The target was bacilliredoxin SAR1441 from Staphylococcus aureus: MNAYDAYMKEIAQQMRGELTQNGFTSLETSEEVSEYMNQVNADDTTFVVINSTCGCAAGLARPAAVAVATQNEHRPTNTVTVFAGQDKEATATMREFIQQVPSSPSYALFKGRDLVYFMPREFIEGRDINDIAMDLKDAFDENCK

The starting nanobody, numbered sequentially along its chain, was: EVQLVESGGGLVQPGRSLTLSCAASGFTFSSYAMGWYRQAPGKQRELVAAIYKDNTDYADSVKGRFTISRDNAKNSIYLQMNSLRPEDTALYYCAAIKRRNMVNPDYWGQGTQVTVSS

Modelled complex:
Amino acid sequence: MNAYDAYMKEIAQQMRGELTQNGFTSLETSEEVSEYMNQVNADDTTFVVINSTCGCAAGLARPAAVAVATQNEHRPTNTVTVFAGQDKEATATMREFIQQVPSSPSYALFKGRDLVYFMPREFIEGRDINDIAMDLKDAFDENCK
Amino acid sequence: EVQLVESGGGLVQPGRSLTLSCAASGFTFSSYAMGWYRQAPGKQRELVAAIYKDNTDYADSVKGRFTISRDNAKNSIYLQMNSLRPEDTALYYCAAIKRRNMVNPDYWGQGTQVTVSS
């Protein structure tokens, strides 16, 4: 591993920490994604954050996800993340479960294996963080009772 | 009552262009994300293009060929479809999306048929 790759991995670990320190499980290999998603029960809800190094992930997507996942009355059973660009195989495998146009950052919510909510980057970027959080709250209140 | 009325569909030859329109009423148009979805026979409905303020999103299969646009003064969205291919044949639906959930839009139109055939 060259010095540039080591530096980029260190920066990515700080960005992972914003989620993992708040209850998210970081899925970093294709096998981890498959095993995790194949073990969920039919009634479980799983909230997935597609993480990214971009500014809208840092300023909007991660903080909004953390706020709702830690503060909302109705919460998903599982909170997980894959890191686009850093963990390419894990991200590709998660996108096979999602089956939407690839987008990072983005949010997905599953009930069992069924995708019930998907918010792409285009509906995150340029928004007020409170509006994003309210949309996520509505999704949790609707699906995580 | 919310209404979304699509128009502009038809039979066109491959390589030609077509413009779809969707006129909306019964809600605060500027506050909704809007989208075009399509459904080919025997297939699931899929997103083609979406627009919210200045942000657009496109399915990979139409990127570079289709352009979504929005006119809030006319409560309308449009889909410019260039370089049409037989696989673009489908019933095209206008959709209004309040909660930014691409899986389950709040309102749908009745659809307009696009057929691309020799």
């Amino acid at each position: 591993m060259n010095a540039y790759d080591a530096y980029m991995k260190e920066i990515a670990q700080q960005m992972r920490g914003e989620l993992t320190q708040n209850g998210f499980t970081s899925l970093e290999t294709s096998e981890e994604v498959s095993e995790y998603m194949n073990q969920v029960n039919a009634d479980d809800t799983t909230f997935v954050v597609i993480n990214s190094t971009c500014g809208c992930a840092a300023g909007l997507a991660r903080p909004a996800a953390v706020a709702v996942a830690t503060q909302n009355e109705h919460r998903p059973t599982n909170t997980v993340t894959v890191f686009a660009g850093q963990d390419k195989e894990a991200t590709a495998t998660m996108r096979e479960f999602i089956q939407q146009v690839p987008s990072s950052p983005s949010y997905a919510l599953f009930k069992g294996r069924d995708l019930v909510y998907f918010m792409p980057r285009e509906f995150i970027e340029g928004r007020d963080i409170n509006d994003i959080a309210m949309d996520l709250k509505d999704a949790f209140d609707e699906n995580c009772k | 009552e919310v209404q979304l009325v699509e128009s502009g569909g038809g039979l066109v030859q491959p390589g030609r262009s077509l413009t779809l329109s969707c006129a909306a009423s019964g809600f605060t148009f500027s506050s909704y994300a809007m989208g075009w979805y399509r459904q080919a026979p025997g297939k699931q409905r899929e997103l083609v293009a979406a627009i919210y303020k200045d942000n657009t999103d496109y399915a990979d299969s139409v990127k570079g060929r289709f352009t979504i646009s929005r006119d809030n003064a006319k409560n309308s969205i449009y889909l410019q479809m260039n370089s049409l291919r037989p696989e673009d044949t489908a019933l095209y639906y206008c959709a209004a999306i309040k909660r930014r959930n691409m899986v389950n839009p709040d309102y749908w139109g009745q659809g307009t048929q696009v057929t691309v055939s020799s």

Every structure and binding change here came from a model's predictions, not from measurement.

## Candidate 1: R99E, M102Y, V103I

The predicted effect of R99E, M102Y and V103I was to leave target engagement as poor as before. All three lay in the binder's third binding loop, CDR3, and neither version of the nanobody could be placed reliably on the target. The starting sequence remained the reference, our best design so far.

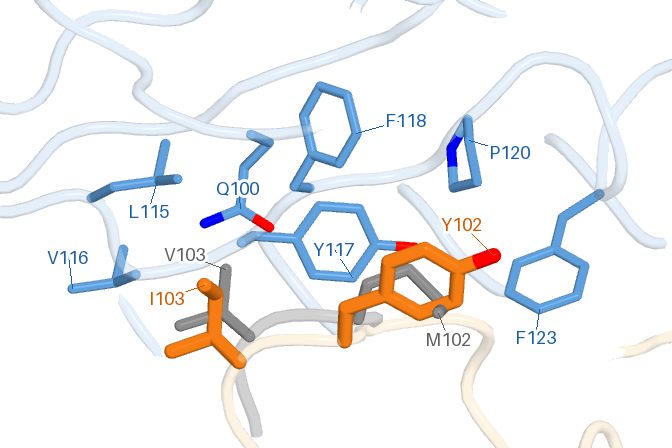
V103I and M102Y are shown with old side chains in gray, new ones in orange, and target residues, including V116, Y117, F118 and F123, in blue. Here and below, any dashes link polar atoms that lie close in one sampled model; the text counts only contacts that most of the models share.

## Candidate 2: N101F, M102F, V103T

Here N101F, M102F and V103T kept predicted binding equally poor. Adjacent aromatic rings and a small polar residue in CDR3 produced no convincing arrangement on the target, so we kept the reference.

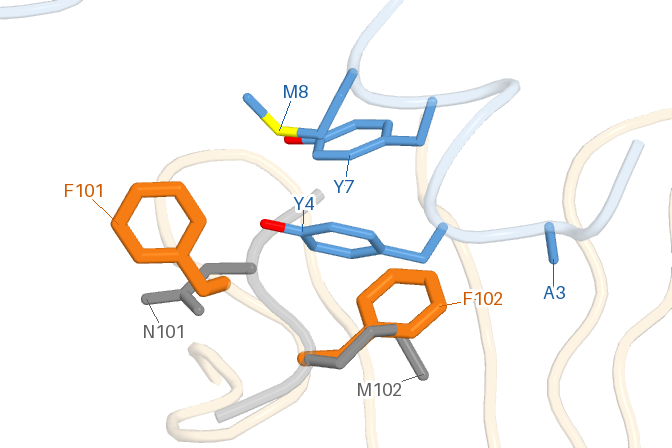
M102F and N101F appear beside target A3, Y4, Y7 and M8, with the old binder laid onto the new pose.

## Candidate 3: R99Y

Our calculations indicated that R99Y was neutral toward complex formation. Exchanging a positive charge in CDR3 for an aromatic ring left the docking just as uncertain, and the mutation was dropped.

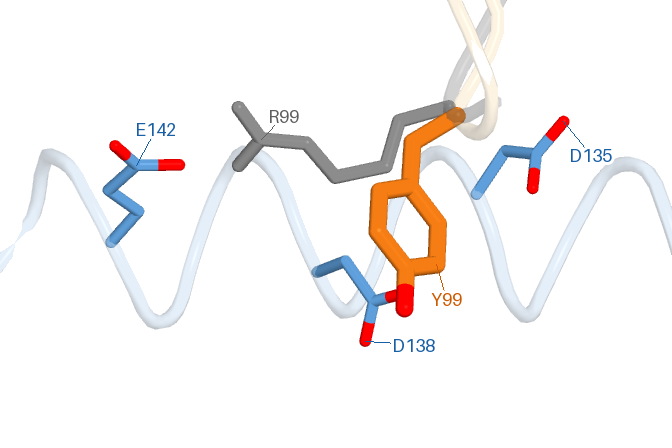
R99Y is shown with target D135, D138 and E142.

## Candidate 4: N101V

When N101V was modeled, the complex fared as poorly as before. A small hydrophobic side chain in place of this CDR3 amide still gave no dependable binding mode, and the reference stood.

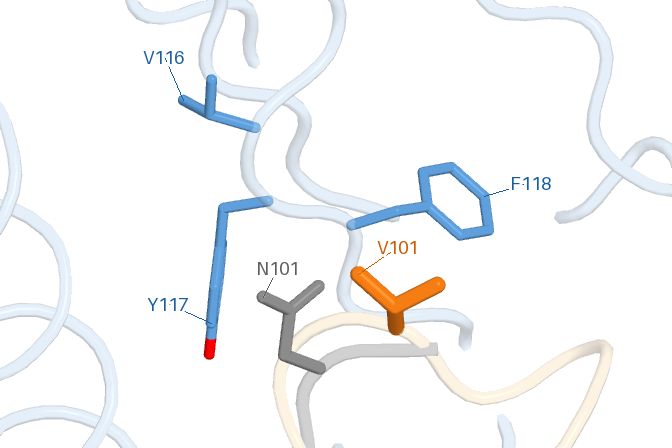
N101V appears alongside target V116, Y117 and F118.

## Candidate 5: M102L

M102L, applied to this nanobody, yielded a far tighter predicted binder and a new reference. The complex was now well defined. In CDR3, L102 formed a backbone-to-backbone hydrogen bond with F118, on a target strand, and nestled against target F118, P120 and F123.

Leucine is branched and less flexible than methionine, which may have helped it settle on this hydrophobic patch. With no trustworthy earlier structure to compare, though, the size of the gain went unexplained.

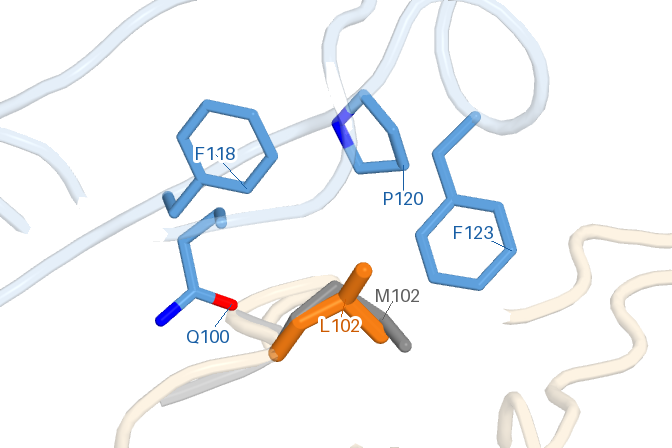
M102L is shown among target Q100, F118, P120 and F123.

## Candidate 6: R99H, N101I, L102W

The binder received R99H, N101I and L102W, and the predicted outcome was a steep decline. In the reference, binder R99 had a backbone hydrogen bond to target Y117 and a salt bridge with target E142. Binder N101 hydrogen-bonded to the target backbone at V116 and F118, while L102 occupied the hydrophobic patch.

After these mutations, no reliable docking remained. Isoleucine's side chain cannot hydrogen-bond, and tryptophan may have been too large, but the effects could not be separated. We kept the reference.

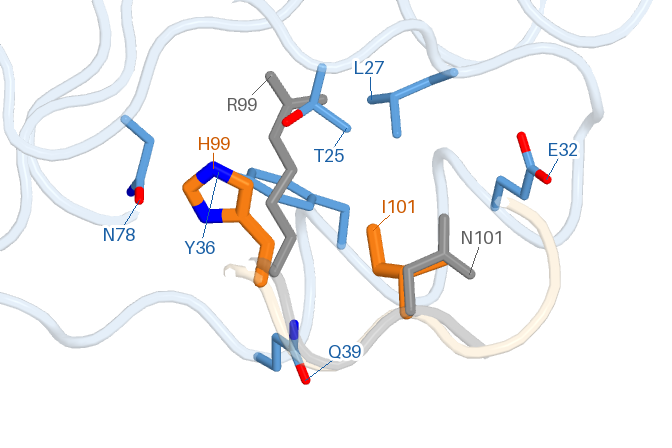
R99H and N101I appear with target residues including L27, E32 and Y36, with the old binder superimposed on the new pose.

## Candidate 7: T28D, L102M, D106E

The effect of T28D, L102M and D106E on predicted engagement was probably a reduction, so the reference stayed. Binder positions 28, in CDR1, and 106, in CDR3, had no lasting contact with the target before or after. M102 kept leucine's backbone bond and packing partners, so methionine could also occupy this patch.

Elsewhere, binder N104 lost its hydrogen bond to the backbone of target V116, while binder R99 gained packing against target D135 and D138 and a salt bridge with the latter. These mixed changes gave no clear explanation.

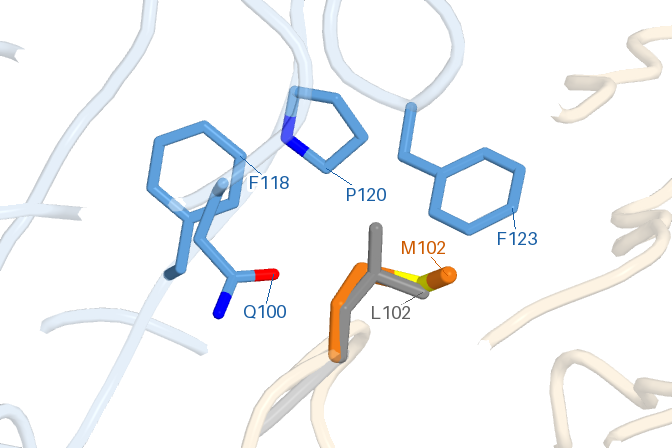
L102M is shown with target Q100, F118, P120 and F123.

## Candidate 8: R99T

Our calculations indicated that R99T strongly favored complex formation, and it entered the reference. This CDR3 position kept its backbone hydrogen bond to target Y117, gave up the salt bridge with target E142, and now rested against target D138. In CDR2, binder D57 also gained contact with target P120.

Compact threonine plausibly let the loop seat better than long, flexible arginine did. An exposed salt bridge can be worth less than a close fit.

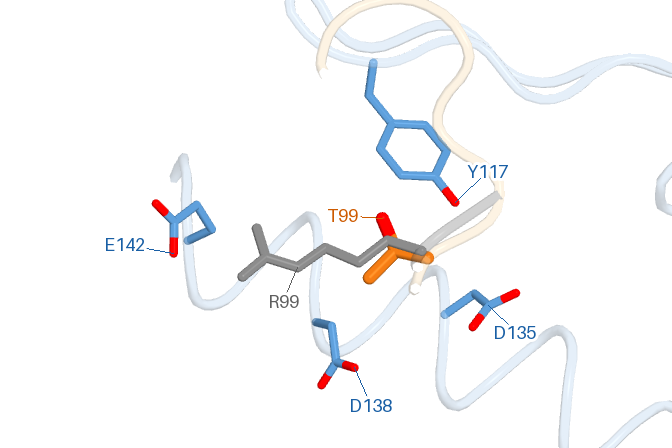
R99T appears beside target Y117, D135, D138 and E142.

## Candidate 9: A50M, I51W, Y52M

When A50M, I51W and Y52M were modeled, the complex was greatly destabilized, and we discarded these CDR2 mutations. Binder position 50 still lay against target F123, while position 51 lost its faint contact there. Position 52 kept target F123 but traded R127 for E122.

Despite some added packing elsewhere, binder N55 lost its hydrogen bonds to the target backbone at E122 and E125, and binder D57 left target P120. The extra bulk may have pushed CDR2 out of position.

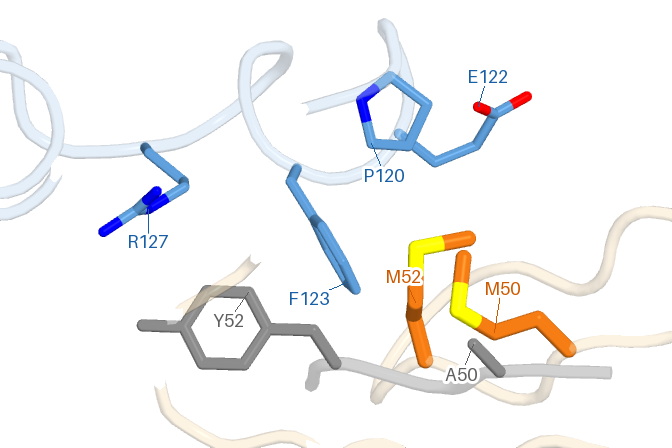
Y52M and A50M are shown with target P120, E122, F123 and R127.

## Candidate 10: Y52F, D57V, N101D

Y52F, D57V and N101D together yielded a slightly tighter predicted binder, which became the reference. In CDR2, F52 packed against target F123 and R127 just as tyrosine had. Binder D57 had touched target P120 and sat near the similarly negative E122, whereas V57 lay against target V101 and E122.

In CDR3, D101 retained the contact with target Y117 and the bond to F118's backbone, but lost the bond to V116. Relief of charge repulsion may have outweighed that loss, although no mutation was tested separately.

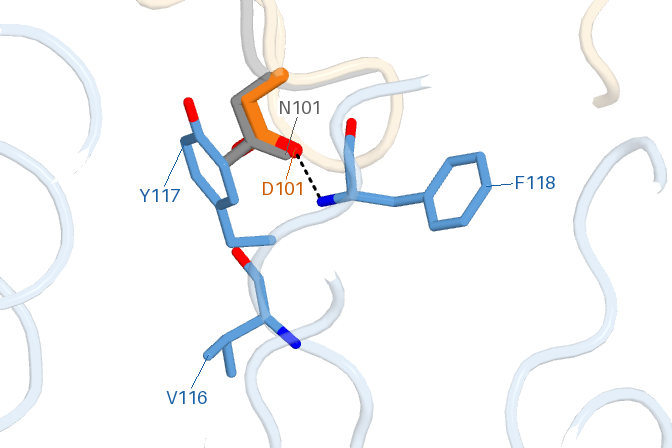
N101D appears with target V116, Y117 and F118.

## Candidate 11: T56A

The binder received T56A, and predicted binding was essentially unchanged. Threonine and alanine both merely grazed target E122, suggesting that this CDR2 side chain contributed little. Binder R100 gained contact with target R127 to no evident benefit, and the reference stood.

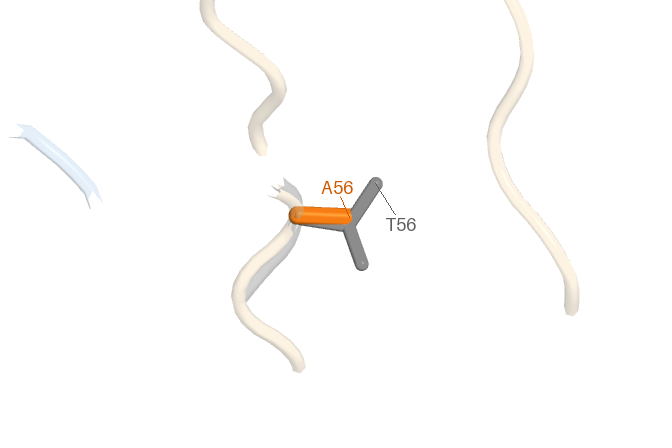
T56A is shown with no target residue close enough to draw.

## Candidate 12: T56A, N104R

The predicted effect of T56A with N104R was improved engagement, and both were carried forward. Binder position 56 still only brushed target E122. In CDR3, N104 had hydrogen-bonded to the backbone of target V116, whereas R104 packed against that residue and hydrogen-bonded to target N143.

Since T56A alone had been neutral, the gain pointed to N104R, perhaps through arginine's longer reach.

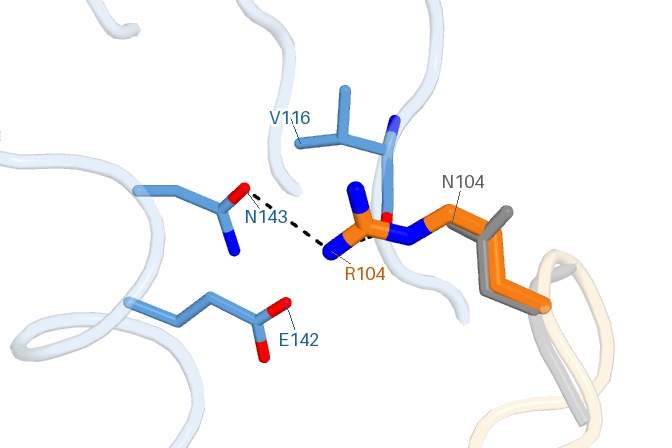
N104R appears beside target V116, E142 and N143.

## Candidate 13: A56H, V103D

Here A56H and V103D sharply lowered predicted binding, and neither was kept. The binder could no longer be placed with confidence. Its A56 had been peripheral, but V103 in CDR3 had lain along target L115, V116, Y117 and F118.

Burying a charge against that largely hydrophobic strand would be costly, making V103D the likelier cause, although histidine could have contributed.

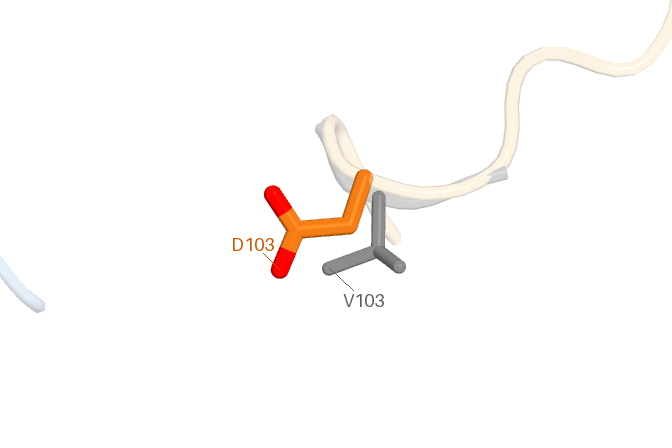
V103D is shown with the old binder laid onto the new pose and no target residue near enough to draw.

## Candidate 14: N55Y, D101G, R104Y

Our calculations indicated that N55Y, D101G and R104Y strongly disfavored complex formation, so the reference held. In CDR2, Y55 lay against target E122, E125 and G126 but lacked asparagine's bonds to the target backbone. In CDR3, G101 only skimmed target Y117 and F118, losing the bond to the latter, and Y104 gave up target V116 and N143 without finding a steady partner.

Binder T99 also lost its bond to target Y117, and binder R100 came away from target M119 and F123. A new bond from binder K53 to the backbone of target G126 apparently could not offset the losses across both loops.

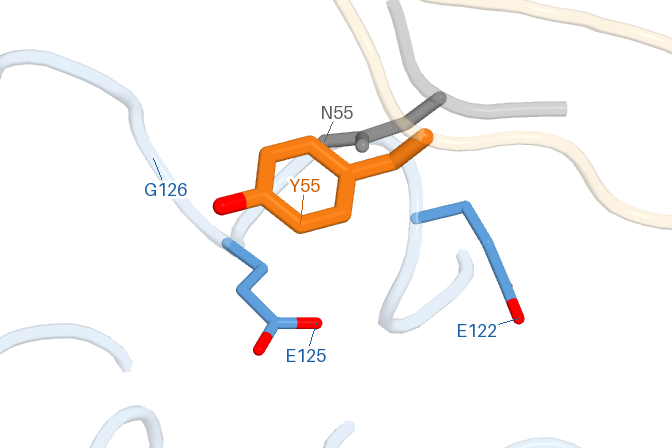
N55Y appears with target E122, E125 and G126.

## Candidate 15: K53Q

When K53Q was modeled, the complex was about as stable as before. In CDR2, lysine had made no persistent contact, and glutamine only just reached target G126 and R127, consistent with a position at the rim. Binder R100 picked up contact with target R127, but the reference stayed.

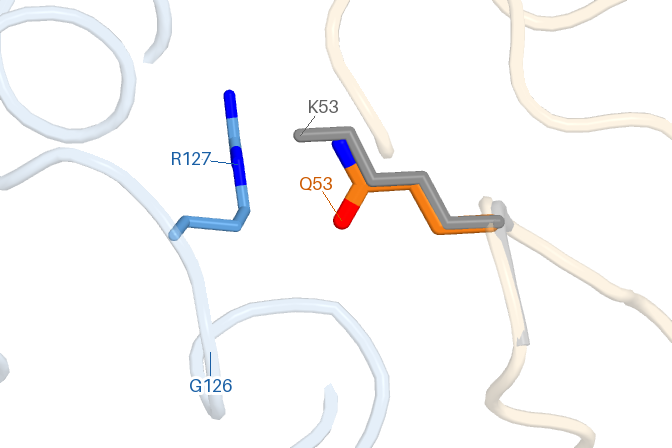
K53Q is shown beside target G126 and R127.

## Candidate 16: K53Q, D101N, R104N

K53Q, D101N and R104N yielded a tighter predicted binder and became part of the reference. Binder Q53 again only grazed target G126 and R127. In CDR3, N101 kept the contact with target Y117 and bonded to the backbone of V116 as well as F118. Binder N104 exchanged arginine's packing on target V116 and its bond to N143 for a bond to V116's backbone.

Because K53Q alone had been neutral, the restored asparagines probably supplied the gain. Arginine had earlier helped at 104, however, so the benefit may have come from N101 or from the pairing.

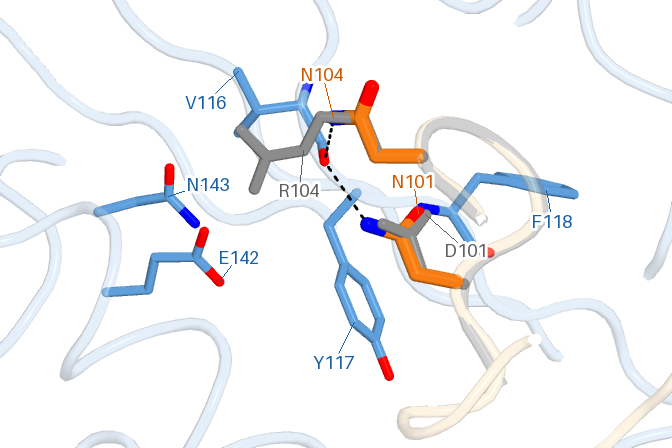
D101N and R104N appear with target V116, Y117, F118, E142 and N143.

## The design and its target

Candidate 16 was the best overall, with a confidently modeled interface and far better predicted binding than the start. It carried Y52F, K53Q, T56A, D57V, R99T and M102L, and its sequence was: EVQLVESGGGLVQPGRSLTLSCAASGFTFSSYAMGWYRQAPGKQRELVAAIFQDNAVYADSVKGRFTISRDNAKNSIYLQMNSLRPEDTALYYCAAIKTRNLVNPDYWGQGTQVTVSS

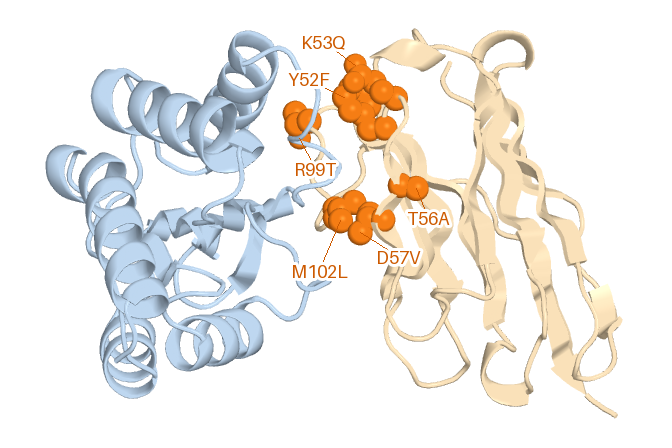
The whole final complex shows the target in pale blue, the binder in pale orange, and side chains differing from the start as orange spheres.

The predictions favored a CDR3 lying along the target strand from L115 to M119. The largest gains came from binder L102, against target F118, P120 and F123, and from compact T99. Hydrophobic V103 covered the strand, flanked by N101 and N104, which bonded to its backbone. Binder R100, never varied, packed against target M119 and F123 and formed a salt bridge with D135.

In CDR2, the favored design had small A50 and aromatic F52 around target F123, joined by A33 from CDR1. Binder N55 bonded to the target backbone at E122 and E125, with uncharged V57 beside E122. Binder positions 53 and 56 tolerated modest changes.

The warnings were less certain because they came from combined mutations. The predictions argued against charge at binder position 103, large side chains at 50, 51 and 102, and giving up the hydrogen-bonding side chains at 55 and 101.